The target was the conjugal transfer protein from Enterobacterales.

Target sequence: MIDLPPLRPSEINHLNSVNNCIYLAANHYQVEPDILKSIVLTEGTKIGQQVRNTNNSVDMSVMGINTIHLPELSKYNIDKDILLSNPCLNVMIGAWLLKSHLSKVDIRDPKAYWRAIGNYNSKTPKFNLKYQQLIWNNLRRVRAGYVQTTYSITENTKR

Starting minibinder sequence: MDDFLFSENGFNEKSVKRFIDVAIDILEKTGSYDEEQLKKLKKYRKKKINSYKDYQEIFKILQ

This is the structural model for those sequences.
Amino acid sequence: MIDLPPLRPSEINHLNSVNNCIYLAANHYQVEPDILKSIVLTEGTKIGQQVRNTNNSVDMSVMGINTIHLPELSKYNIDKDILLSNPCLNVMIGAWLLKSHLSKVDIRDPKAYWRAIGNYNSKTPKFNLKYQQLIWNNLRRVRAGYVQTTYSITENTKR
Amino acid sequence: MDDFLFSENGFNEKSVKRFIDVAIDILEKTGSYDEEQLKKLKKYRKKKINSYKDYQEIFKILQ
């Protein structure tokens, strides 16, 4: 049985670049910091990067904040530009969105907890379950703390 | 539940100051700061926080 690959140097550097902001956001919204790290790895978006979806919405920066949230965020004078240019704010908003899903369930129930995590990506059961699996795999990578080893990067994290 | 950092009725100074206090604590405990960053946060902690522009500046310090 092949273990999950350890974090690559680029993944470690990416997490380190927002590490203080991850812990600040986790403390503020009382969510697990390792879950935030796993979301960052799962989204895979770099600071300032935009990733367009098939429905023309865009996932923005470190936490993959989708443009569907812009109307709500505009109430707080948070626009697309600051979500792309300020990684610490992006992480904070991602933690806020995660908390909004977690607050609707009894987090002591593992199924409800993980479904709420999947809601960060989608409420559609197929996509929610896929996201749960991705978050779980990256959570284990984060918590393993492995020294990077050399191996082929085929389907696990590159896709 | 804690006050939301951003409120529908505008800027929430109390929540922002609490946020700054936690940020200072984290930076001091982790040692992952330069002295100018920490000095700027402490200065902002003392200011009257009264606009959206102020908290955007706080996030720029945290970058």

All structures and effects on binding described here were computed, and none was tested by experiment.

## Round 1: Position 26

The first round put valine in place of Ile26, in the binder's second helix. The starting design had no reliable placement on the target, so the isoleucine had no assignable partners. The replacement was predicted to destabilize the complex. The variant, shorter by a methylene group, could not be placed either, and no contact explained the result.

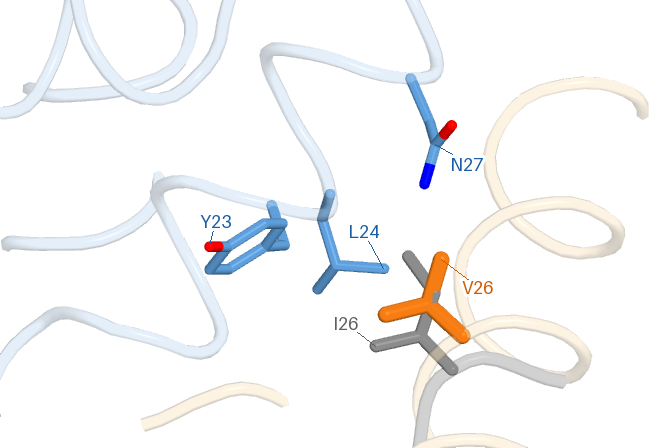
Valine (orange) in place of Ile26 (gray), with target Tyr23, Leu24 and Asn27 (blue). Only one of the repeated predictions is pictured each time, with dashes for its possible hydrogen bonds; the discussion ignores those that don't recur across predictions.

## Round 2: Position 63

The starting design next received histidine in place of Gln63, its C-terminal residue, whose partners were also unknown. Affinity was expected to fall. With an imidazole ring instead of an amide, the binding mode remained uncertain and offered no explanation.

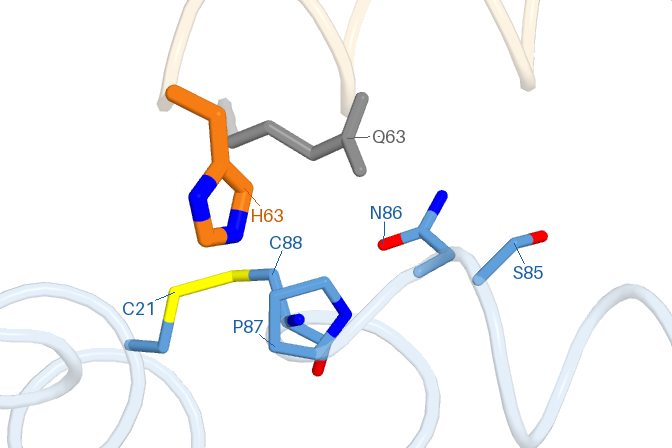
Histidine in place of Gln63, with target Cys21, Ser85, Asn86, Pro87 and Cys88.

## Round 3: Position 19

Histidine was tried in place of Phe19, another second-helix residue with undefined contacts. This was predicted to destabilize the complex relative to the starting design. The new ring was smaller and more polar, but without a dependable model its effect could not be traced.

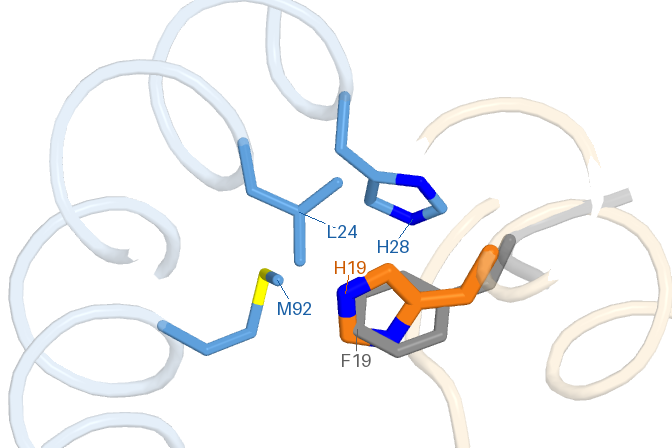
Histidine in place of Phe19, with target Leu24, His28 and Met92.

## Round 4: Position 32

Asparagine was put in place of Ser32, a binder loop residue with no established partner. The replacement was expected to enhance affinity, and the variant became the best design so far. The binder now took a defined position, with the backbone of Asn32 hydrogen-bonded to target Asn20. Because this bond used the main chain, the new side chain may have acted indirectly, by favoring a suitable loop conformation.

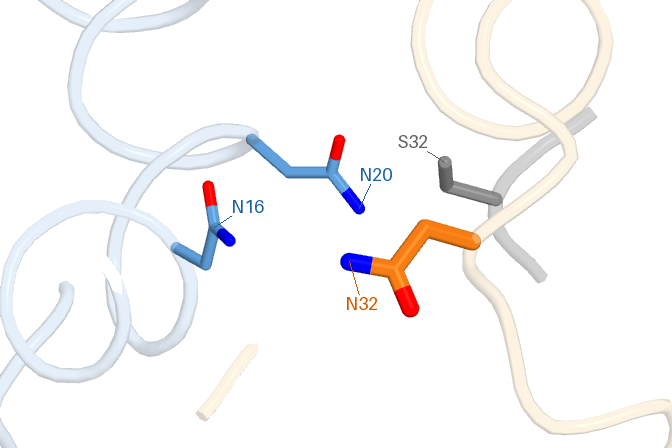
Asparagine in place of Ser32, with target Asn16 and Asn20.

## Round 5: Position 27

The Asn32 design received arginine in place of Leu27, which rested against target Asn20 from the second helix. A large destabilization was predicted, and leucine stayed. The variant had no trustworthy placement, perhaps because a long, charged side chain fitted poorly where leucine had packed.

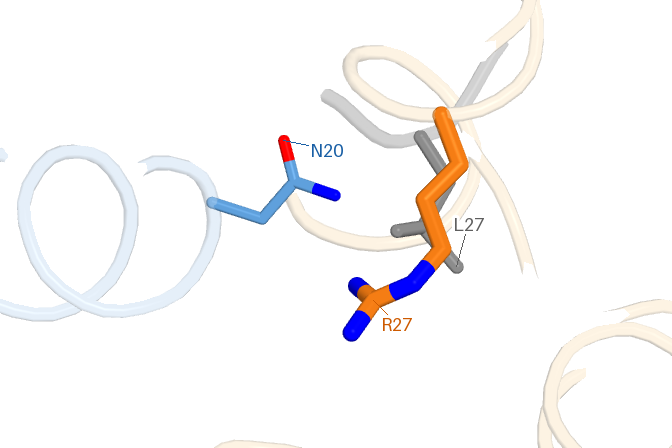
Arginine in place of Leu27, superimposed on the earlier design's pose, with target Asn20.

## Round 6: Positions 5, 6 and 60

This round combined phenylalanine in place of Leu5, isoleucine in place of Phe6 and alanine in place of Lys60. In the binder's first helix, Leu5 had lain against target Met92, while Phe6 had no consistent partner. Lys60, in the fourth helix, had grazed target Asn86. The combination was expected to reduce affinity and was dropped. No new contacts could be assigned, and no single replacement could be blamed.

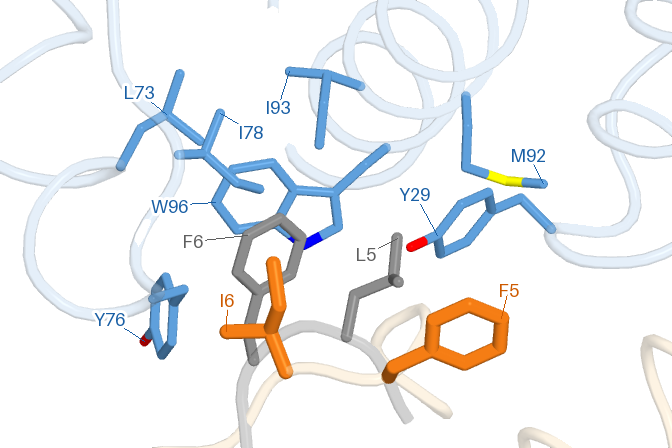
Phenylalanine in place of Leu5 and isoleucine in place of Phe6, with target residues including Tyr76, Met92 and Trp96.

## Round 7: Positions 16, 34 and 52

The binder received isoleucine in place of Val16 in the second helix, threonine in place of Asp34 in a loop, and phenylalanine in place of Tyr52 in the fourth helix. Only Tyr52 had made steady contact, against target Tyr76. Together they were predicted to destabilize the complex greatly, and none was kept. The binding mode became uncertain. Loss of the tyrosine hydroxyl or changes within the binder's own fold could have been responsible.

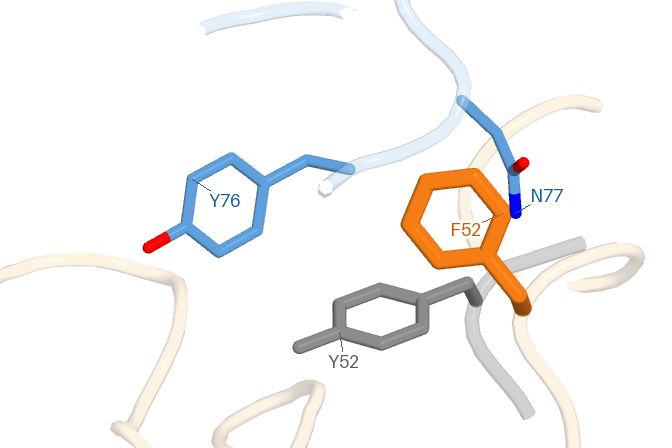
Phenylalanine in place of Tyr52, superimposed on the earlier design's pose, with target Tyr76 and Asn77.

## Round 8: Positions 56, 59 and 60

The fourth helix received serine in place of Gln56, asparagine in place of Phe59 and methionine in place of Lys60. Gln56 had hydrogen-bonded to the backbone of target Asn77. Phe59 had packed against target Cys88, Leu89 and Met92 and bonded through its backbone to target Asn86, which Lys60 brushed. Expected affinity fell sharply, so the Asn32 design stood. The variant could not be positioned reliably. A small amide would cover that nonpolar patch poorly, although the other replacements may have contributed.

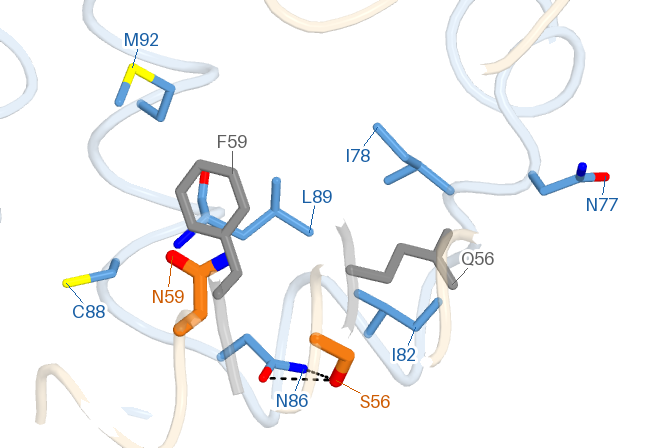
Asparagine in place of Phe59 and serine in place of Gln56, with target residues including Asn77, Cys88, Leu89 and Met92.

## Round 9: Positions 4, 7 and 26

Leucine in place of Phe4, in the first helix, and valine in place of Ser7, in the following loop, accompanied alanine in place of Ile26. Of these, only Ile26 had consistently met the target, at Asn20, Tyr23 and Leu24. The set was predicted to destabilize the complex severely and was discarded. No defined interface remained. Alanine's lone methyl group probably could not supply the packing of isoleucine, but its effect was not isolated.

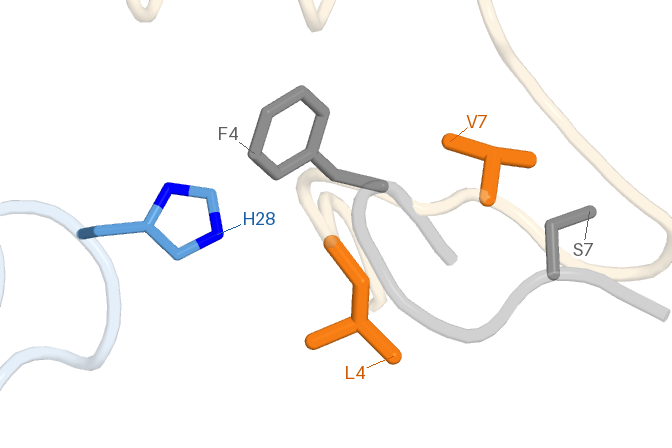
Leucine in place of Phe4 and valine in place of Ser7, superimposed on the earlier design's pose, with target His28.

## Round 10: Positions 6, 56 and 63

This variant carried methionine in place of Phe6, lysine in place of Gln56 and serine in place of Gln63. Phe6 had lacked a steady partner, Gln56 had bonded to the backbone of target Asn77, and Gln63 had skimmed target Ser85 through Cys88. The changes were expected to reduce affinity greatly and were not retained. The binder's position was unresolved. Losing the Gln56 amide, as in round 8, was one possible cause.

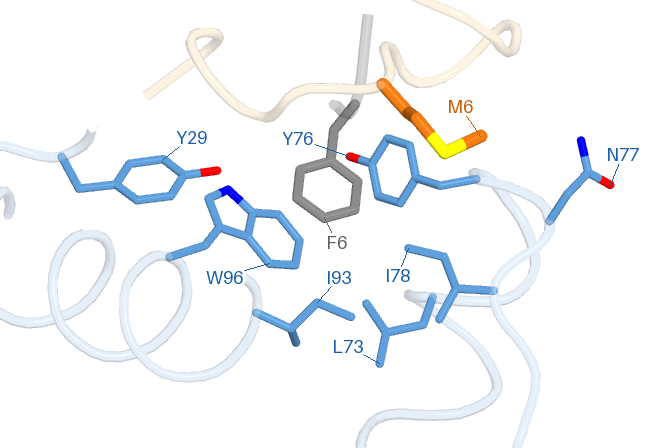
Methionine in place of Phe6, with target residues including Tyr29, Tyr76 and Trp96.

## Round 11: Positions 2, 16 and 26

Lysine in place of Asp2, in the first helix, was combined with isoleucine in place of Val16 and valine in place of Ile26. Ile26 had lain against target Asn20, Tyr23 and Leu24, while the other two had no lasting contacts. Strong destabilization was predicted, leaving the Asn32 design as the best so far. The variant had no dependable placement, and the loss could not be apportioned among its replacements.

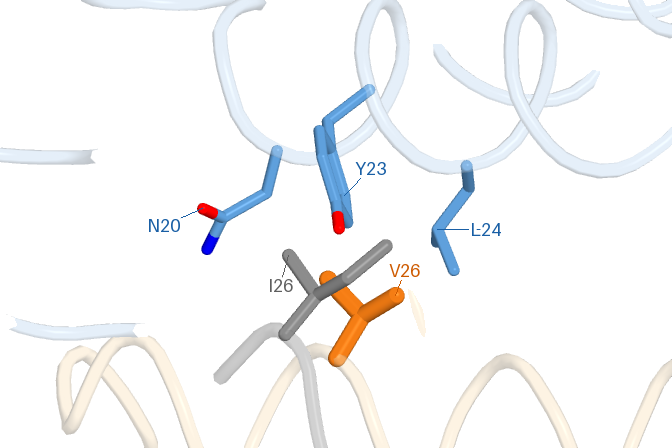
Valine in place of Ile26, with target Asn20, Tyr23 and Leu24.

## Round 12: Position 57

Lysine was put in place of Glu57, a fourth-helix residue without steady target contact. The charge reversal was predicted to stabilize the complex and was carried forward with Asn32. Lys57 made no steady contact either, so direct interactions did not explain the gain. Longer-range electrostatics or an effect on the helix itself may have been involved.

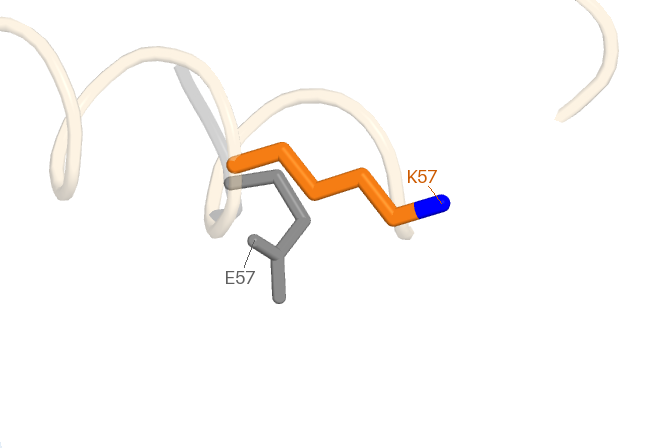
Lysine in place of Glu57, with no target residue near enough to be drawn.

## Round 13: Position 63

The design carrying Asn32 and Lys57 received glutamate in place of Gln63, which had lightly touched target Asn86, Pro87 and Cys88. A large reduction in affinity was expected, and glutamine stayed. The variant's contacts could not be defined. Since the side chains were nearly alike in shape, the added negative charge or the lost hydrogen-bond donor was the likely cause.

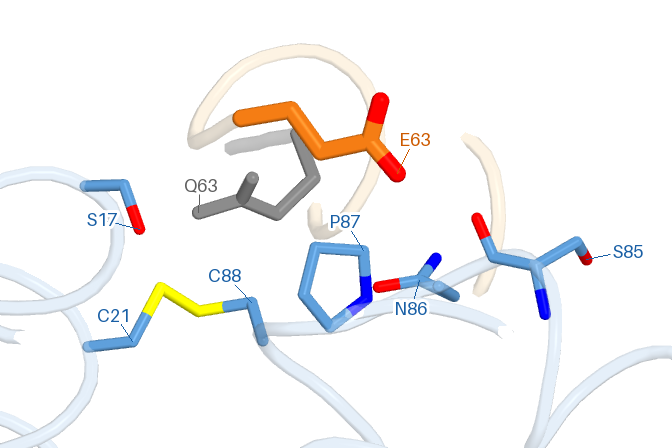
Glutamate in place of Gln63, with target Ser17, Cys21 and Ser85 through Cys88.

## Round 14: Positions 19, 59 and 60

Tyrosine in place of Phe19 came with proline in place of both Phe59 and Lys60. Phe19 had packed against target Leu24, His28 and Met92. Phe59 had covered target Cys88, Leu89 and Met92 and bonded through its backbone to target Asn86, which Lys60 grazed. The combination was predicted to destabilize the complex greatly and was rejected. No reliable binding mode emerged. Proline lacks a backbone amide hydrogen, so two in succession plausibly disrupted the fourth helix, though tyrosine's share was unknown.

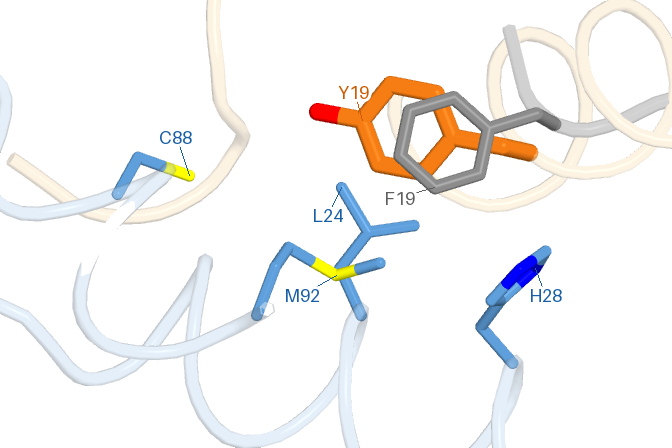
Tyrosine in place of Phe19, superimposed on the earlier design's pose, with target Leu24, His28, Cys88 and Met92.

## Round 15: Position 19

Lysine was tried in place of Phe19, the ring lying against target Leu24, His28 and Met92. Affinity was expected to drop steeply, and phenylalanine was retained. The binder lost its defined position. Together with the histidine result of round 3, this suggested that the patch preferred a nonpolar ring to a polar or charged group.

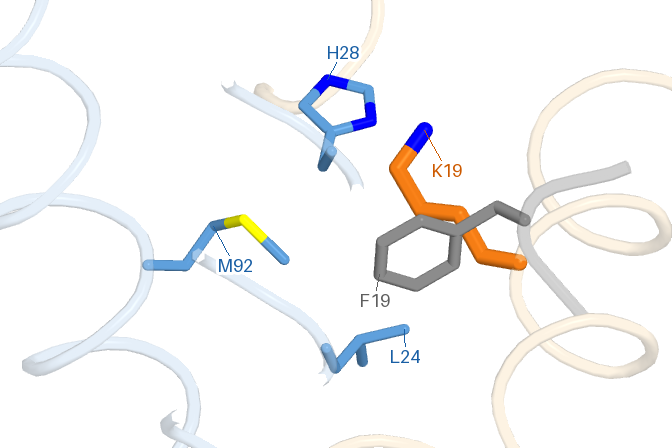
Lysine in place of Phe19, with target Leu24, His28 and Met92.

## Round 16: Positions 22, 42 and 62

The second, third and fourth helices received, respectively, glutamate in place of Val22, arginine in place of Lys42 and valine in place of Leu62. Val22 had touched target Leu24 and Asn27, Leu62 had touched target Cys88, and Lys42 had no steady partner. The set was predicted to stabilize the complex, and all three joined the best design so far.

Glu22 packed against target Leu24 and His28 and hydrogen-bonded to target Asn27 and to both the side chain and backbone of His28. Val62 lay against target Asn20, Leu24 and Cys88, with its backbone bonded to Asn20. Arg42 had no lasting target contact. The binder also shifted: its Phe6, Ile26 and Thr30 gained packing against target Trp96, Asn27 and Tyr23, respectively, while its Met1, Leu5 and Ile26 lost packing against target Trp96, His28 and Asn20. The carboxylate plausibly satisfied polar groups that valine could not, and the shorter residue at 62 may have allowed a closer fit, but neither was tried alone.

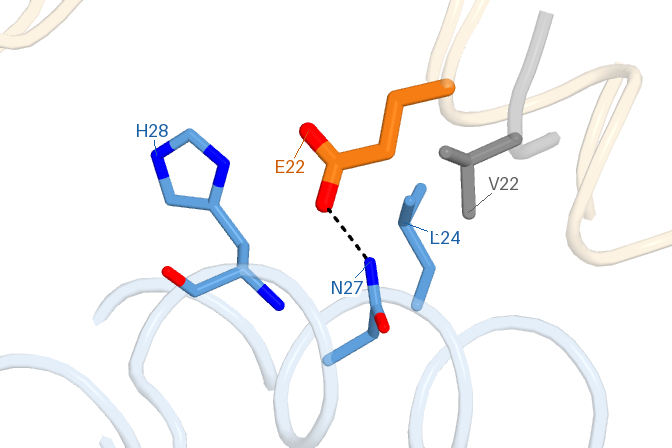
Glutamate in place of Val22, with target Leu24, Asn27 and His28.

## Round 17: Position 26

The updated binder received valine in place of Ile26, which now packed against target Tyr23, Leu24 and Asn27. Predicted affinity was essentially unchanged, and isoleucine stayed. Valine kept the same partners, which probably explained the tolerance. Elsewhere, binder Thr30 and Gln56 lost their hydrogen bonds to target Asn20 and the Asn77 backbone, and binder Lys60 no longer packed against target Asn86.

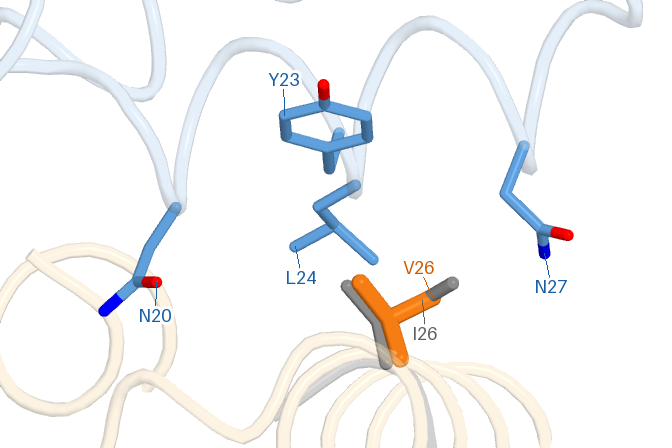
Valine in place of Ile26, with target Asn20, Tyr23, Leu24 and Asn27.

## Round 18: Position 2

Lysine was put in place of Asp2, which had no consistent target contact. It was predicted neither to stabilize nor to destabilize the complex appreciably, and was not adopted. Lys2 likewise found no steady partner, although binder Met1 and Leu5 gained packing against target Trp96 and Met92. Two replacements from round 11 thus appeared neutral singly, but the binder had since changed, so the earlier loss could not be pinned on Ile16.

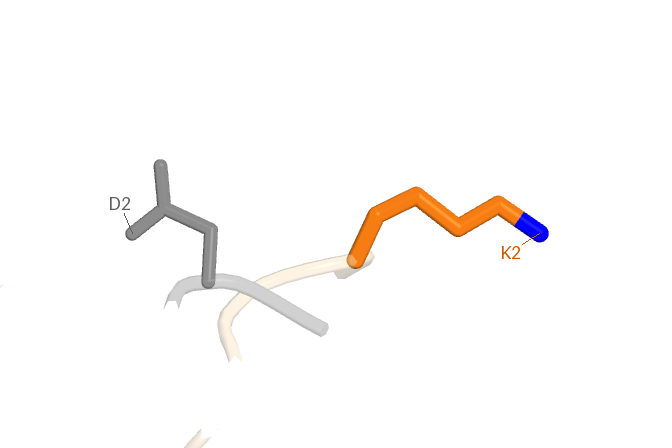
Lysine in place of Asp2, with the old binder superimposed on the new pose and no target residue near enough to be drawn.

## The resulting design

The best design overall came from round 16. It carried Glu22, Asn32, Arg42, Lys57 and Val62, had a confidently modeled interface, and was predicted to form a far more stable complex than the starting design.

Final sequence: MDDFLFSENGFNEKSVKRFIDEAIDILEKTGNYDEEQLKKLRKYRKKKINSYKDYQKIFKIVQ

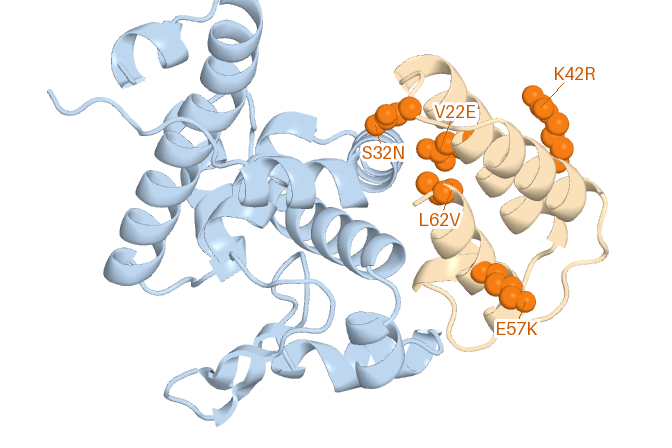
The whole final complex, with the target pale blue, the binder pale orange and the side chains that differ from the start as orange spheres.

The predictions favored an interface carried by the binder's second and fourth helices, with nonpolar side chains at its center. Binder Phe19, Ala23, Ile26 and Val62 gathered around target Leu24, and binder Phe59 covered target Cys88, Leu89 and Met92. From the first helix, Phe6 met target Tyr76 and Trp96. Single replacements supported a nonpolar ring at position 19 and leucine over arginine at 27, while position 26 tolerated valine in the final design but not in the starting one.

Around this center, the models favored hydrogen-bonding groups. Binder Glu22 engaged target Asn27 and His28, while binder Thr30 and the backbones of Asn32 and Val62 engaged target Asn20. Binder Gln56, Lys60 and Gln63 reached the target backbone at Asn77, Ser85 and Ser17, respectively. Asparagine was preferred to serine at 32, and lysine to glutamate at 57.

The predictions argued directly against histidine or lysine at binder position 19, arginine at 27, and histidine or glutamate at 63. On the weaker evidence of combined replacements, they also disfavored alanine at 26, removal of the Gln56 amide or the Phe59 ring, and proline in the fourth helix.